The site on the transcobalamin-like C-terminal domain-containing protein of Leptonema illini posed a problem of mixed chemistry. Built largely from loops, it set hydrophobic side chains among charged groups and exposed backbone, so a binder had to cover nonpolar surface without burying polar atoms unpartnered.

The target sequence, possibly a single domain of the protein, was: MQPIRIILTGLIALTLLQCGKEPSAPQTSGEVTVEITGKTLTGTIVSGATLLETMDKLKAAGQIQFEASGTGEMTMVDSLNGQKNEGAGDTKRNWLYAHNGKLSPLGIGQLKLNPGDRITWCFVLWQDRESCK

The starting nanobody (VHH) was: QVQLVESGGGLVQAGGSLRLSCAASGFTFSDGWIHWYRQAPGKEREWVAAIIVIIGFTHYADSVKGRFTISRDNAKNTVYLQMNSLKPEDTAVYYCNVYLGPHYGYYKTYWGQGTQVTVSA

All structures and binding effects were predicted by computation, and none was measured. Numbering ran sequentially along each chain, not by an antibody scheme. Each round changed the parent sequence, meaning the best design so far. Changed residues always belonged to the binder, and the partners they touched to the target.

## Round 1

S30W, I55H, F57V and H59W fell mostly in CDR2. S30 had grazed R129, I55 had rested against E130, F57 against K102 and L103, and H59 against K102 and P105. Were these changes adopted, the target was predicted to be held far more weakly. No reliable binding pose emerged, though two added tryptophans may have crowded the interface.

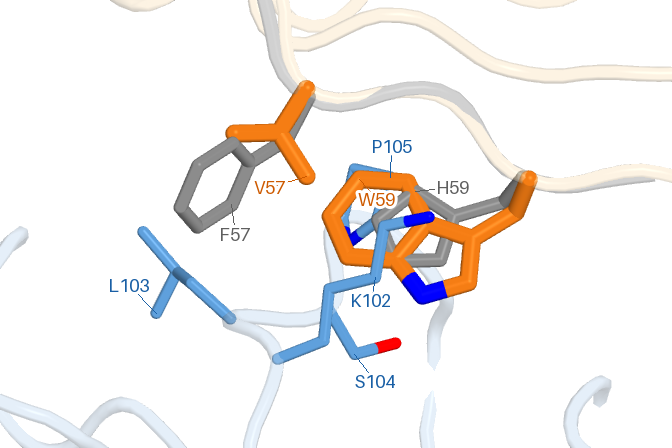
H59W and F57V overlaid on the parent pose near target K102 to P105, with old side chains gray, new ones orange and target residues blue. Here and below, any dashes link polar atoms that lie close in one sampled model; the text counts only contacts that most of the models share.

## Round 2

This round combined W33F, I34V, I54E and H103T. W33 had covered L96, S104, P105 and W126, I54 had met R129, H103 had engaged G89, D90 and W126, and I34 had lacked a steady partner. The modelled interface was plausibly less stable. Its geometry was uncertain, but glutamate may have forfeited the nonpolar packing of I54.

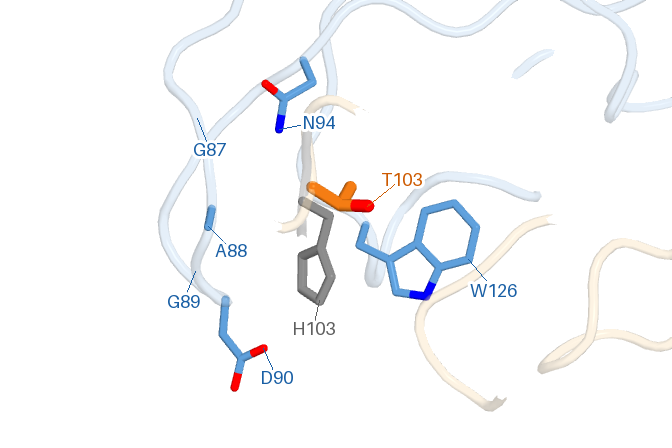
H103T beside target G89, D90 and W126.

## Round 3

Y99I, P102D, H103T and Y107I recast CDR3. The original residues had hydrogen-bonded, respectively, to E73, to A88, to G89 and D90, and to V77 and N85. The prediction flagged a possible affinity loss. New contacts could not be assigned, although an aspartate near target D90 might have been repelled.

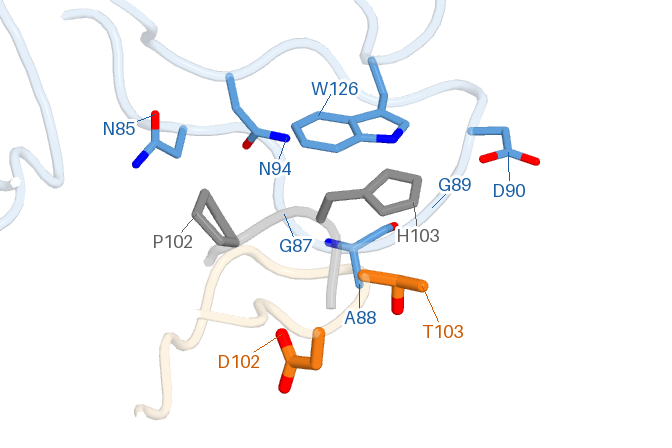
H103T and P102D overlaid on the parent pose near target N85, A88 and D90.

## Round 4

W33F, I54E and H103T returned with I55V, which shortened the side chain lying against target E130. The set rendered the binder far less potent in predicted binding, with no dependable pose. Altering both isoleucines may have loosened CDR2 from the target's helical R129 and E130.

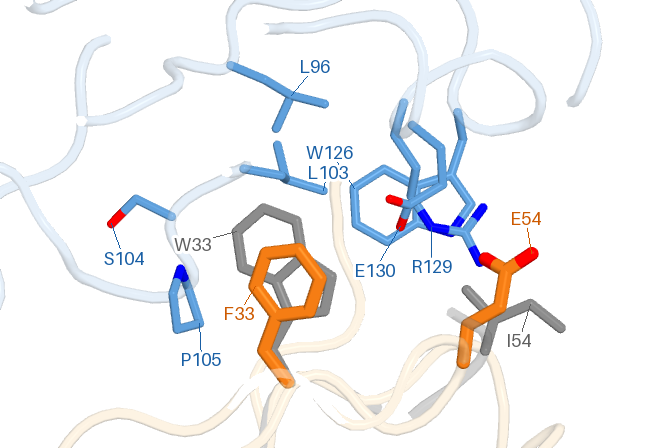
W33F and I54E with target P105, W126, R129 and E130.

## Round 5

D31M, A50W, I55T and H59W came next. D31 had bound W126 and formed a salt bridge with R129, A50 had skimmed P105 and L106, I55 had met E130, and H59 had met K102 and P105. Predicted binding went down sharply. No pose was credible, and the missing carboxylate or tryptophan bulk around target P105 could have been responsible.

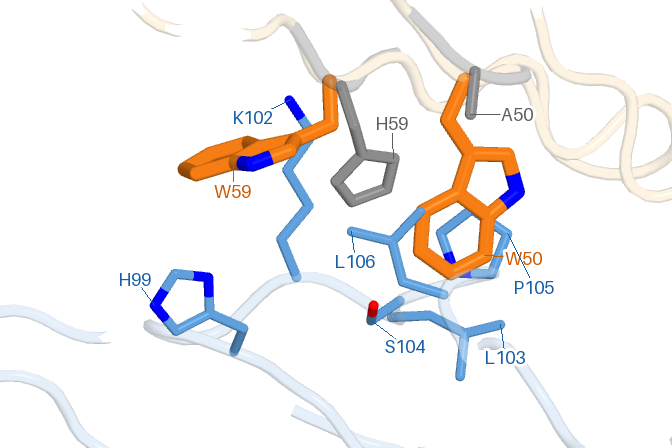
H59W and A50W overlaid on the parent pose near target K102, P105 and L106.

## Round 6

F57L, Y99W, P102V and T109S were tried together. F57 had touched K102 and L103, Y99 had touched E73 and M74, P102 had lain among N85, A88 and N94, and T109 had grazed M74. With these adopted, the target was expected to be held much more weakly. The placement was unresolved, though tryptophan and branched valine may have fitted CDR3 poorly.

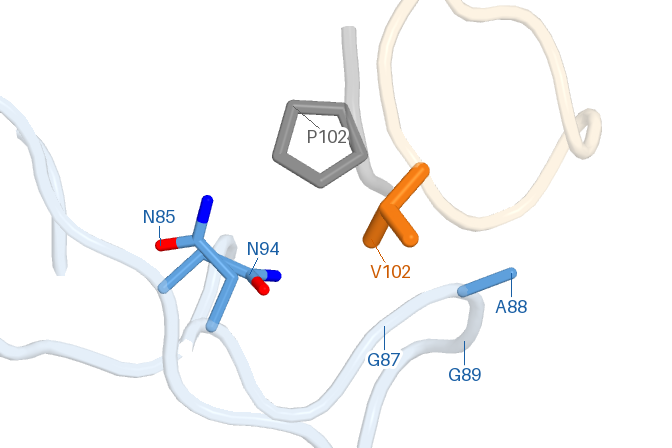
P102V overlaid on the parent pose near target N85, A88 and N94.

## Round 7

I55N, F57D, L100T and K108N were made, still in the starting design. I55 had contacted E130 and F57 had contacted K102 and L103, whereas L100 and K108 had no steady partners. The predicted interface was far more stable, and this variant became the parent sequence.

D57 formed a salt bridge with K102, T100 brushed W126, and neither asparagine made a lasting contact. The binder shifted, bringing framework Y37 onto target M74 and W47 onto target E73, while D31 left W126 and I52 left L103. Pairing the lysine's charge probably suited it better than an aromatic ring did, although F57D was not tested alone.

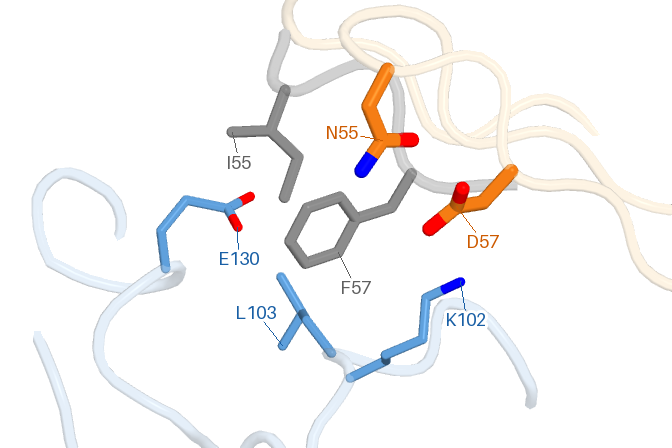
F57D and I55N with target K102, L103 and E130.

## Round 8

D31V, H35L and P102W followed. D31 had paired with R129, H35 had hydrogen-bonded to the P105 backbone and touched L106, and P102 had met A88, G89 and W126. A possible large affinity loss was flagged in the prediction. No trustworthy pose resulted, perhaps because valine and leucine could not replace the polar bonds.

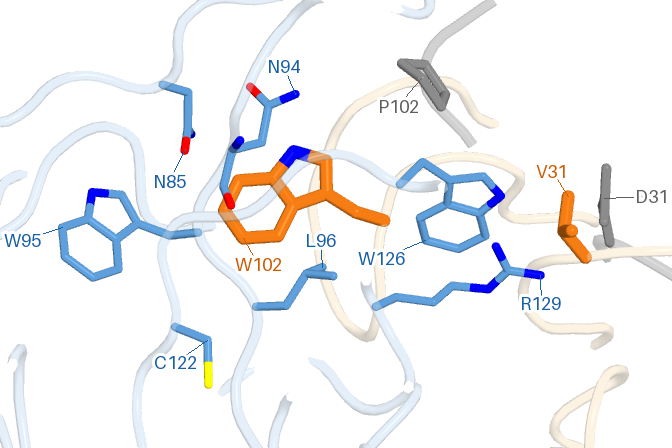
P102W and D31V overlaid on the parent pose near target N94, W126 and R129.

## Round 9

W33L, A50W, T100I and G105M spanned all three CDRs. W33 had covered L96, L103, P105 and W126, while the others had only skimmed the target. They rendered the binder much less potent in modelled binding. The pose was indeterminate, but losing the ring at 33 while enlarging A50 may have spoiled the fit around target P105.

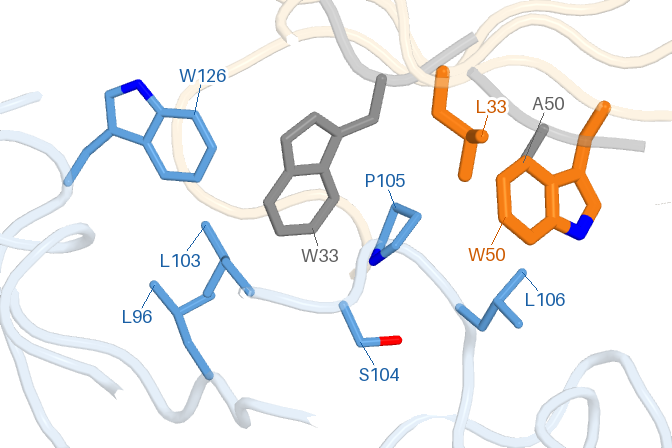
W33L and A50W with target L96, P105, L106 and W126.

## Round 10

P102A, H103T, Y104F and Y107L all lay in CDR3. P102 had met A88, G89 and W126, H103 had grazed G89, Y104 had no steady partner, and Y107 had engaged M76 and N85. Computed binding went up, and all four changes were carried forward.

F104 now settled against M76, N85 and N94 and made a backbone hydrogen bond with A88, while the other three kept only light contacts. Binder G101 took over the backbone bond to G89. The loop apparently rearranged, with phenylalanine perhaps easier to bury for lacking a hydroxyl.

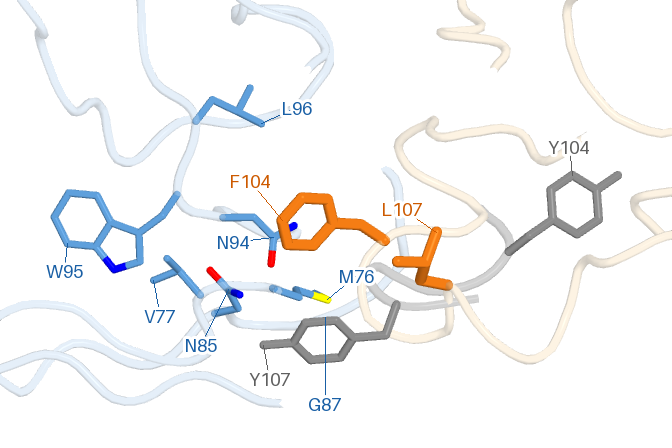
Y107L and Y104F with target M76, N85 and N94.

## Round 11

G101S, Y106K and N108G again altered CDR3, where G101 had bonded to G89, Y106 had leaned on A88 and N108 had been unengaged. Were they adopted, the target was predicted to be held about equally tightly, so the parent sequence stayed. S101 kept the backbone bond, hydrogen-bonded to D90 and touched W126, but K106 scarcely reached A88. Gains and losses may have cancelled.

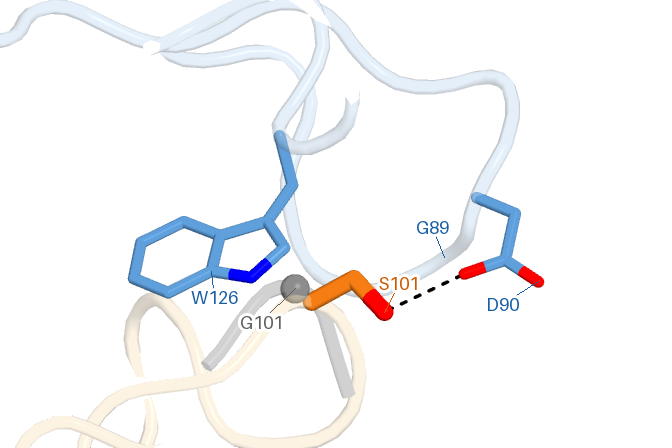
G101S beside target G89, D90 and W126.

## Round 12

W33R, D57E, G101P and N108V replaced the ring over target P105 and W126, the partner of K102, the glycine bonded to G89 and an unengaged asparagine. The computed interface was plausibly far less stable, and no pose was secure. Arginine probably suited the nonpolar patch badly, and proline lacked a backbone NH to donate.

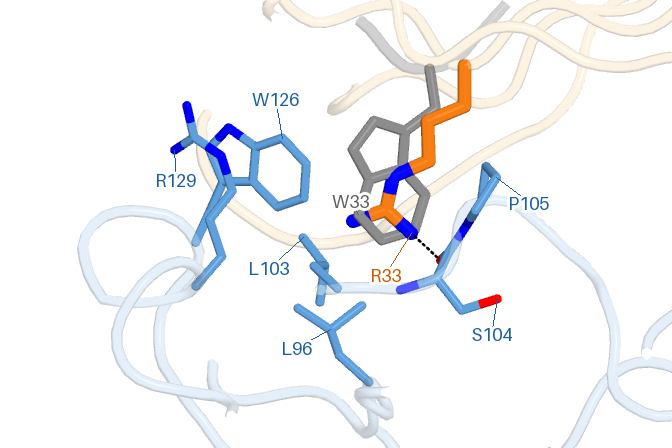
W33R with target L96, L103, P105 and W126.

## Round 13

D31L, D57N, T100S and G101K replaced the aspartates paired with R129 and K102, a threonine brushing W126 and the glycine bonded to G89. The prediction flagged a possible steep fall in affinity. Without a reliable structure, removal of both salt bridges was the simplest inference.

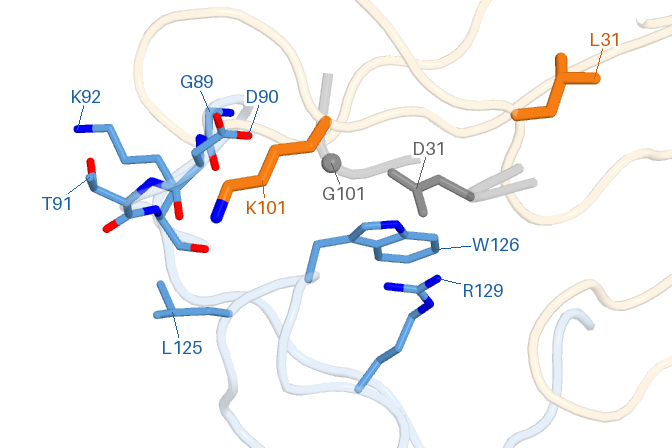
G101K and D31L overlaid on the parent pose near target G89, D90 and R129.

## Round 14

W33F, Y99I and Y106F were combined. W33 had spanned L96, L103, S104, P105 and W126, Y99 had grazed W126, and Y106 had rested on A88. The changes rendered the binder more potent in predicted binding and entered the parent sequence.

F33 contacted L103, P105, W126 and R129, while F106 only brushed A88. Binder I99, D31 and F104 all closed against target W126, suggesting that smaller side chains allowed a snugger fit around it. W33F and Y99I had both appeared in rejected sets, which showed how little a grouped result said about each member.

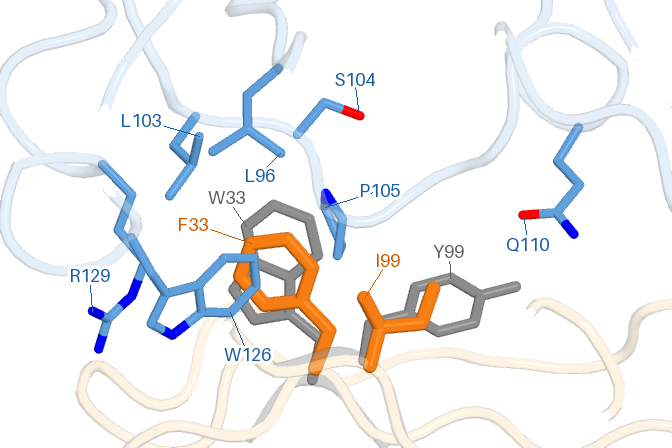
W33F and Y99I with target L103, P105, W126 and R129.

## Round 15

S30V, F33L, I99K and G101D altered a serine grazing R129, the newly placed ring, the isoleucine on W126 and the glycine bonded to G89. Modelled binding went down steeply. V30 still grazed R129 and K99 still touched W126, but L33 lost L103 and R129. D101 kept the backbone bond yet sat near target D90, so repulsion probably compounded the thinner packing.

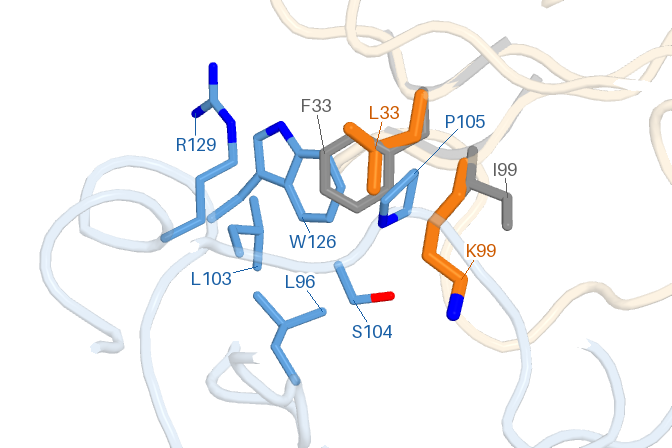
F33L and I99K with target L103, P105, W126 and R129.

## Round 16

F33Q, H35L, I52M and F104T affected three residues surrounding target P105 and the ring lodged among M76, N85, N94, L96 and W126. With them in place, the target was expected to be held far more weakly. No pose could be trusted, but exchanging two phenyl rings for polar groups likely removed important packing.

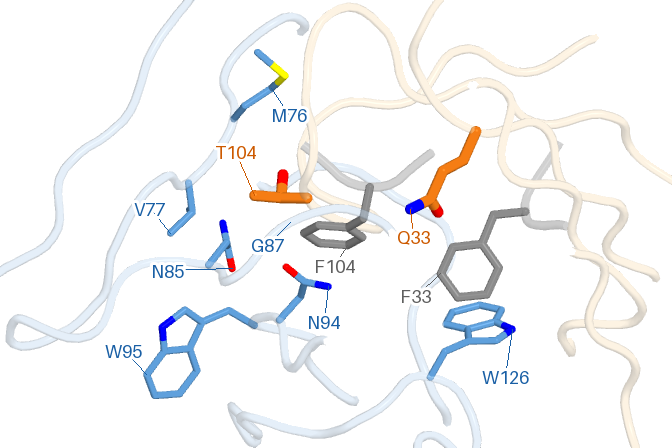
F104T and F33Q with target M76, N85, N94 and W126.

## Round 17

F33I, N55L, I99Y and F104L revisited both rings, along with an asparagine grazing E130 and the isoleucine on W126. The predicted interface was plausibly much less stable. I33 retained only P105 and W126, and L104 only W126, while L55 brushed E130 and Y99 brushed M76. The binder moved, and its D31 lost the salt bridge to R129. Aliphatic side chains seemingly could not span what the rings had covered.

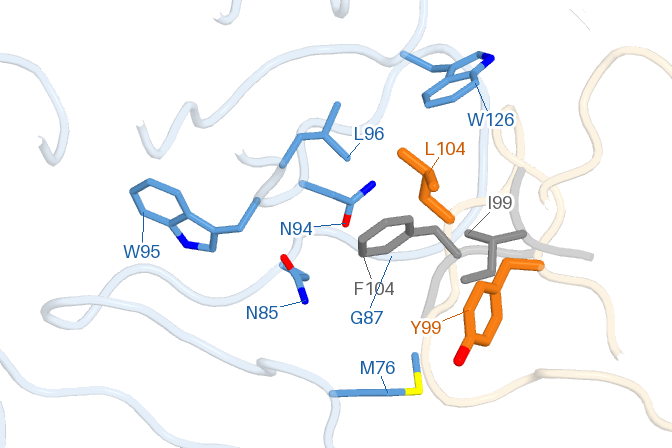
F104L and I99Y with target M76, N85, N94 and W126.

## Round 18

D31K, I99F and L107M replaced the aspartate engaging W126 and R129, the isoleucine on W126 and a leucine without steady contact. The computation flagged a possible large loss of affinity. K31 paired with D90 instead of R129, F99 left W126, and M107 reached M74. The pose shifted and binder G101 lost its bond to G89, suggesting that the new salt bridge could not repay the displacement.

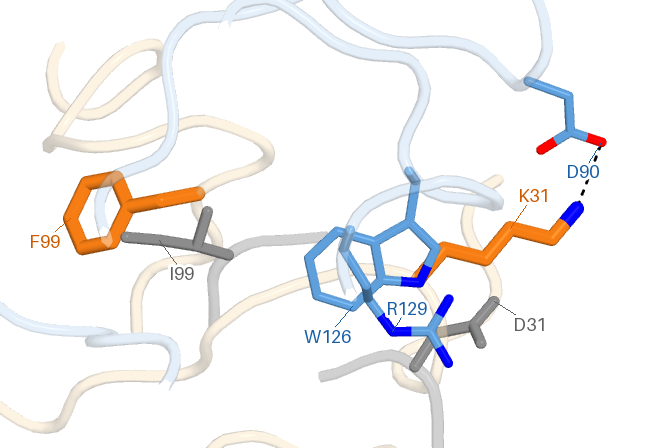
D31K and I99F with target D90, W126 and R129.

## The resulting design

The best design came from round 14 and was predicted to bind far better than the start. It carried W33F, I55N, F57D, Y99I, L100T, P102A, H103T, Y104F, Y106F, Y107L and K108N.

Its sequence was: QVQLVESGGGLVQAGGSLRLSCAASGFTFSDGFIHWYRQAPGKEREWVAAIIVINGDTHYADSVKGRFTISRDNAKNTVYLQMNSLKPEDTAVYYCNVITGATFGFLNTYWGQGTQVTVSA

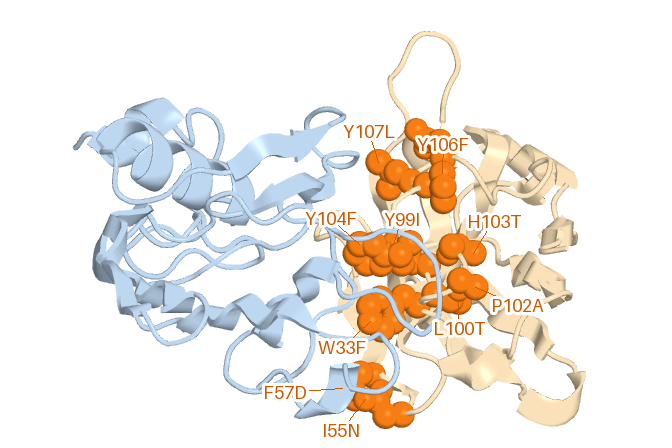
The final complex, with the target pale blue, the binder pale orange and side chains differing from the start as orange spheres.

Because changes always came in groups, preferences at single positions remained inferences. The predictions favored a nonpolar core of binder F33, I99 and F104 around target W126, flanked by aspartates at 31 and 57 for target R129 and K102. Binder H35, I52 and H59 held the stretch around target P105, and a small neutral residue at 101 bonded to the G89 backbone. The framework contributed aromatic Y37, W47 and W111 around target E73, M74 and Q110, and D62 opposite K112.

The predictions disfavored sets that removed the rings at 33 or 104, neutralized or reversed the charge at 31, placed an acid near target D90, or put tryptophan at 50 or 59.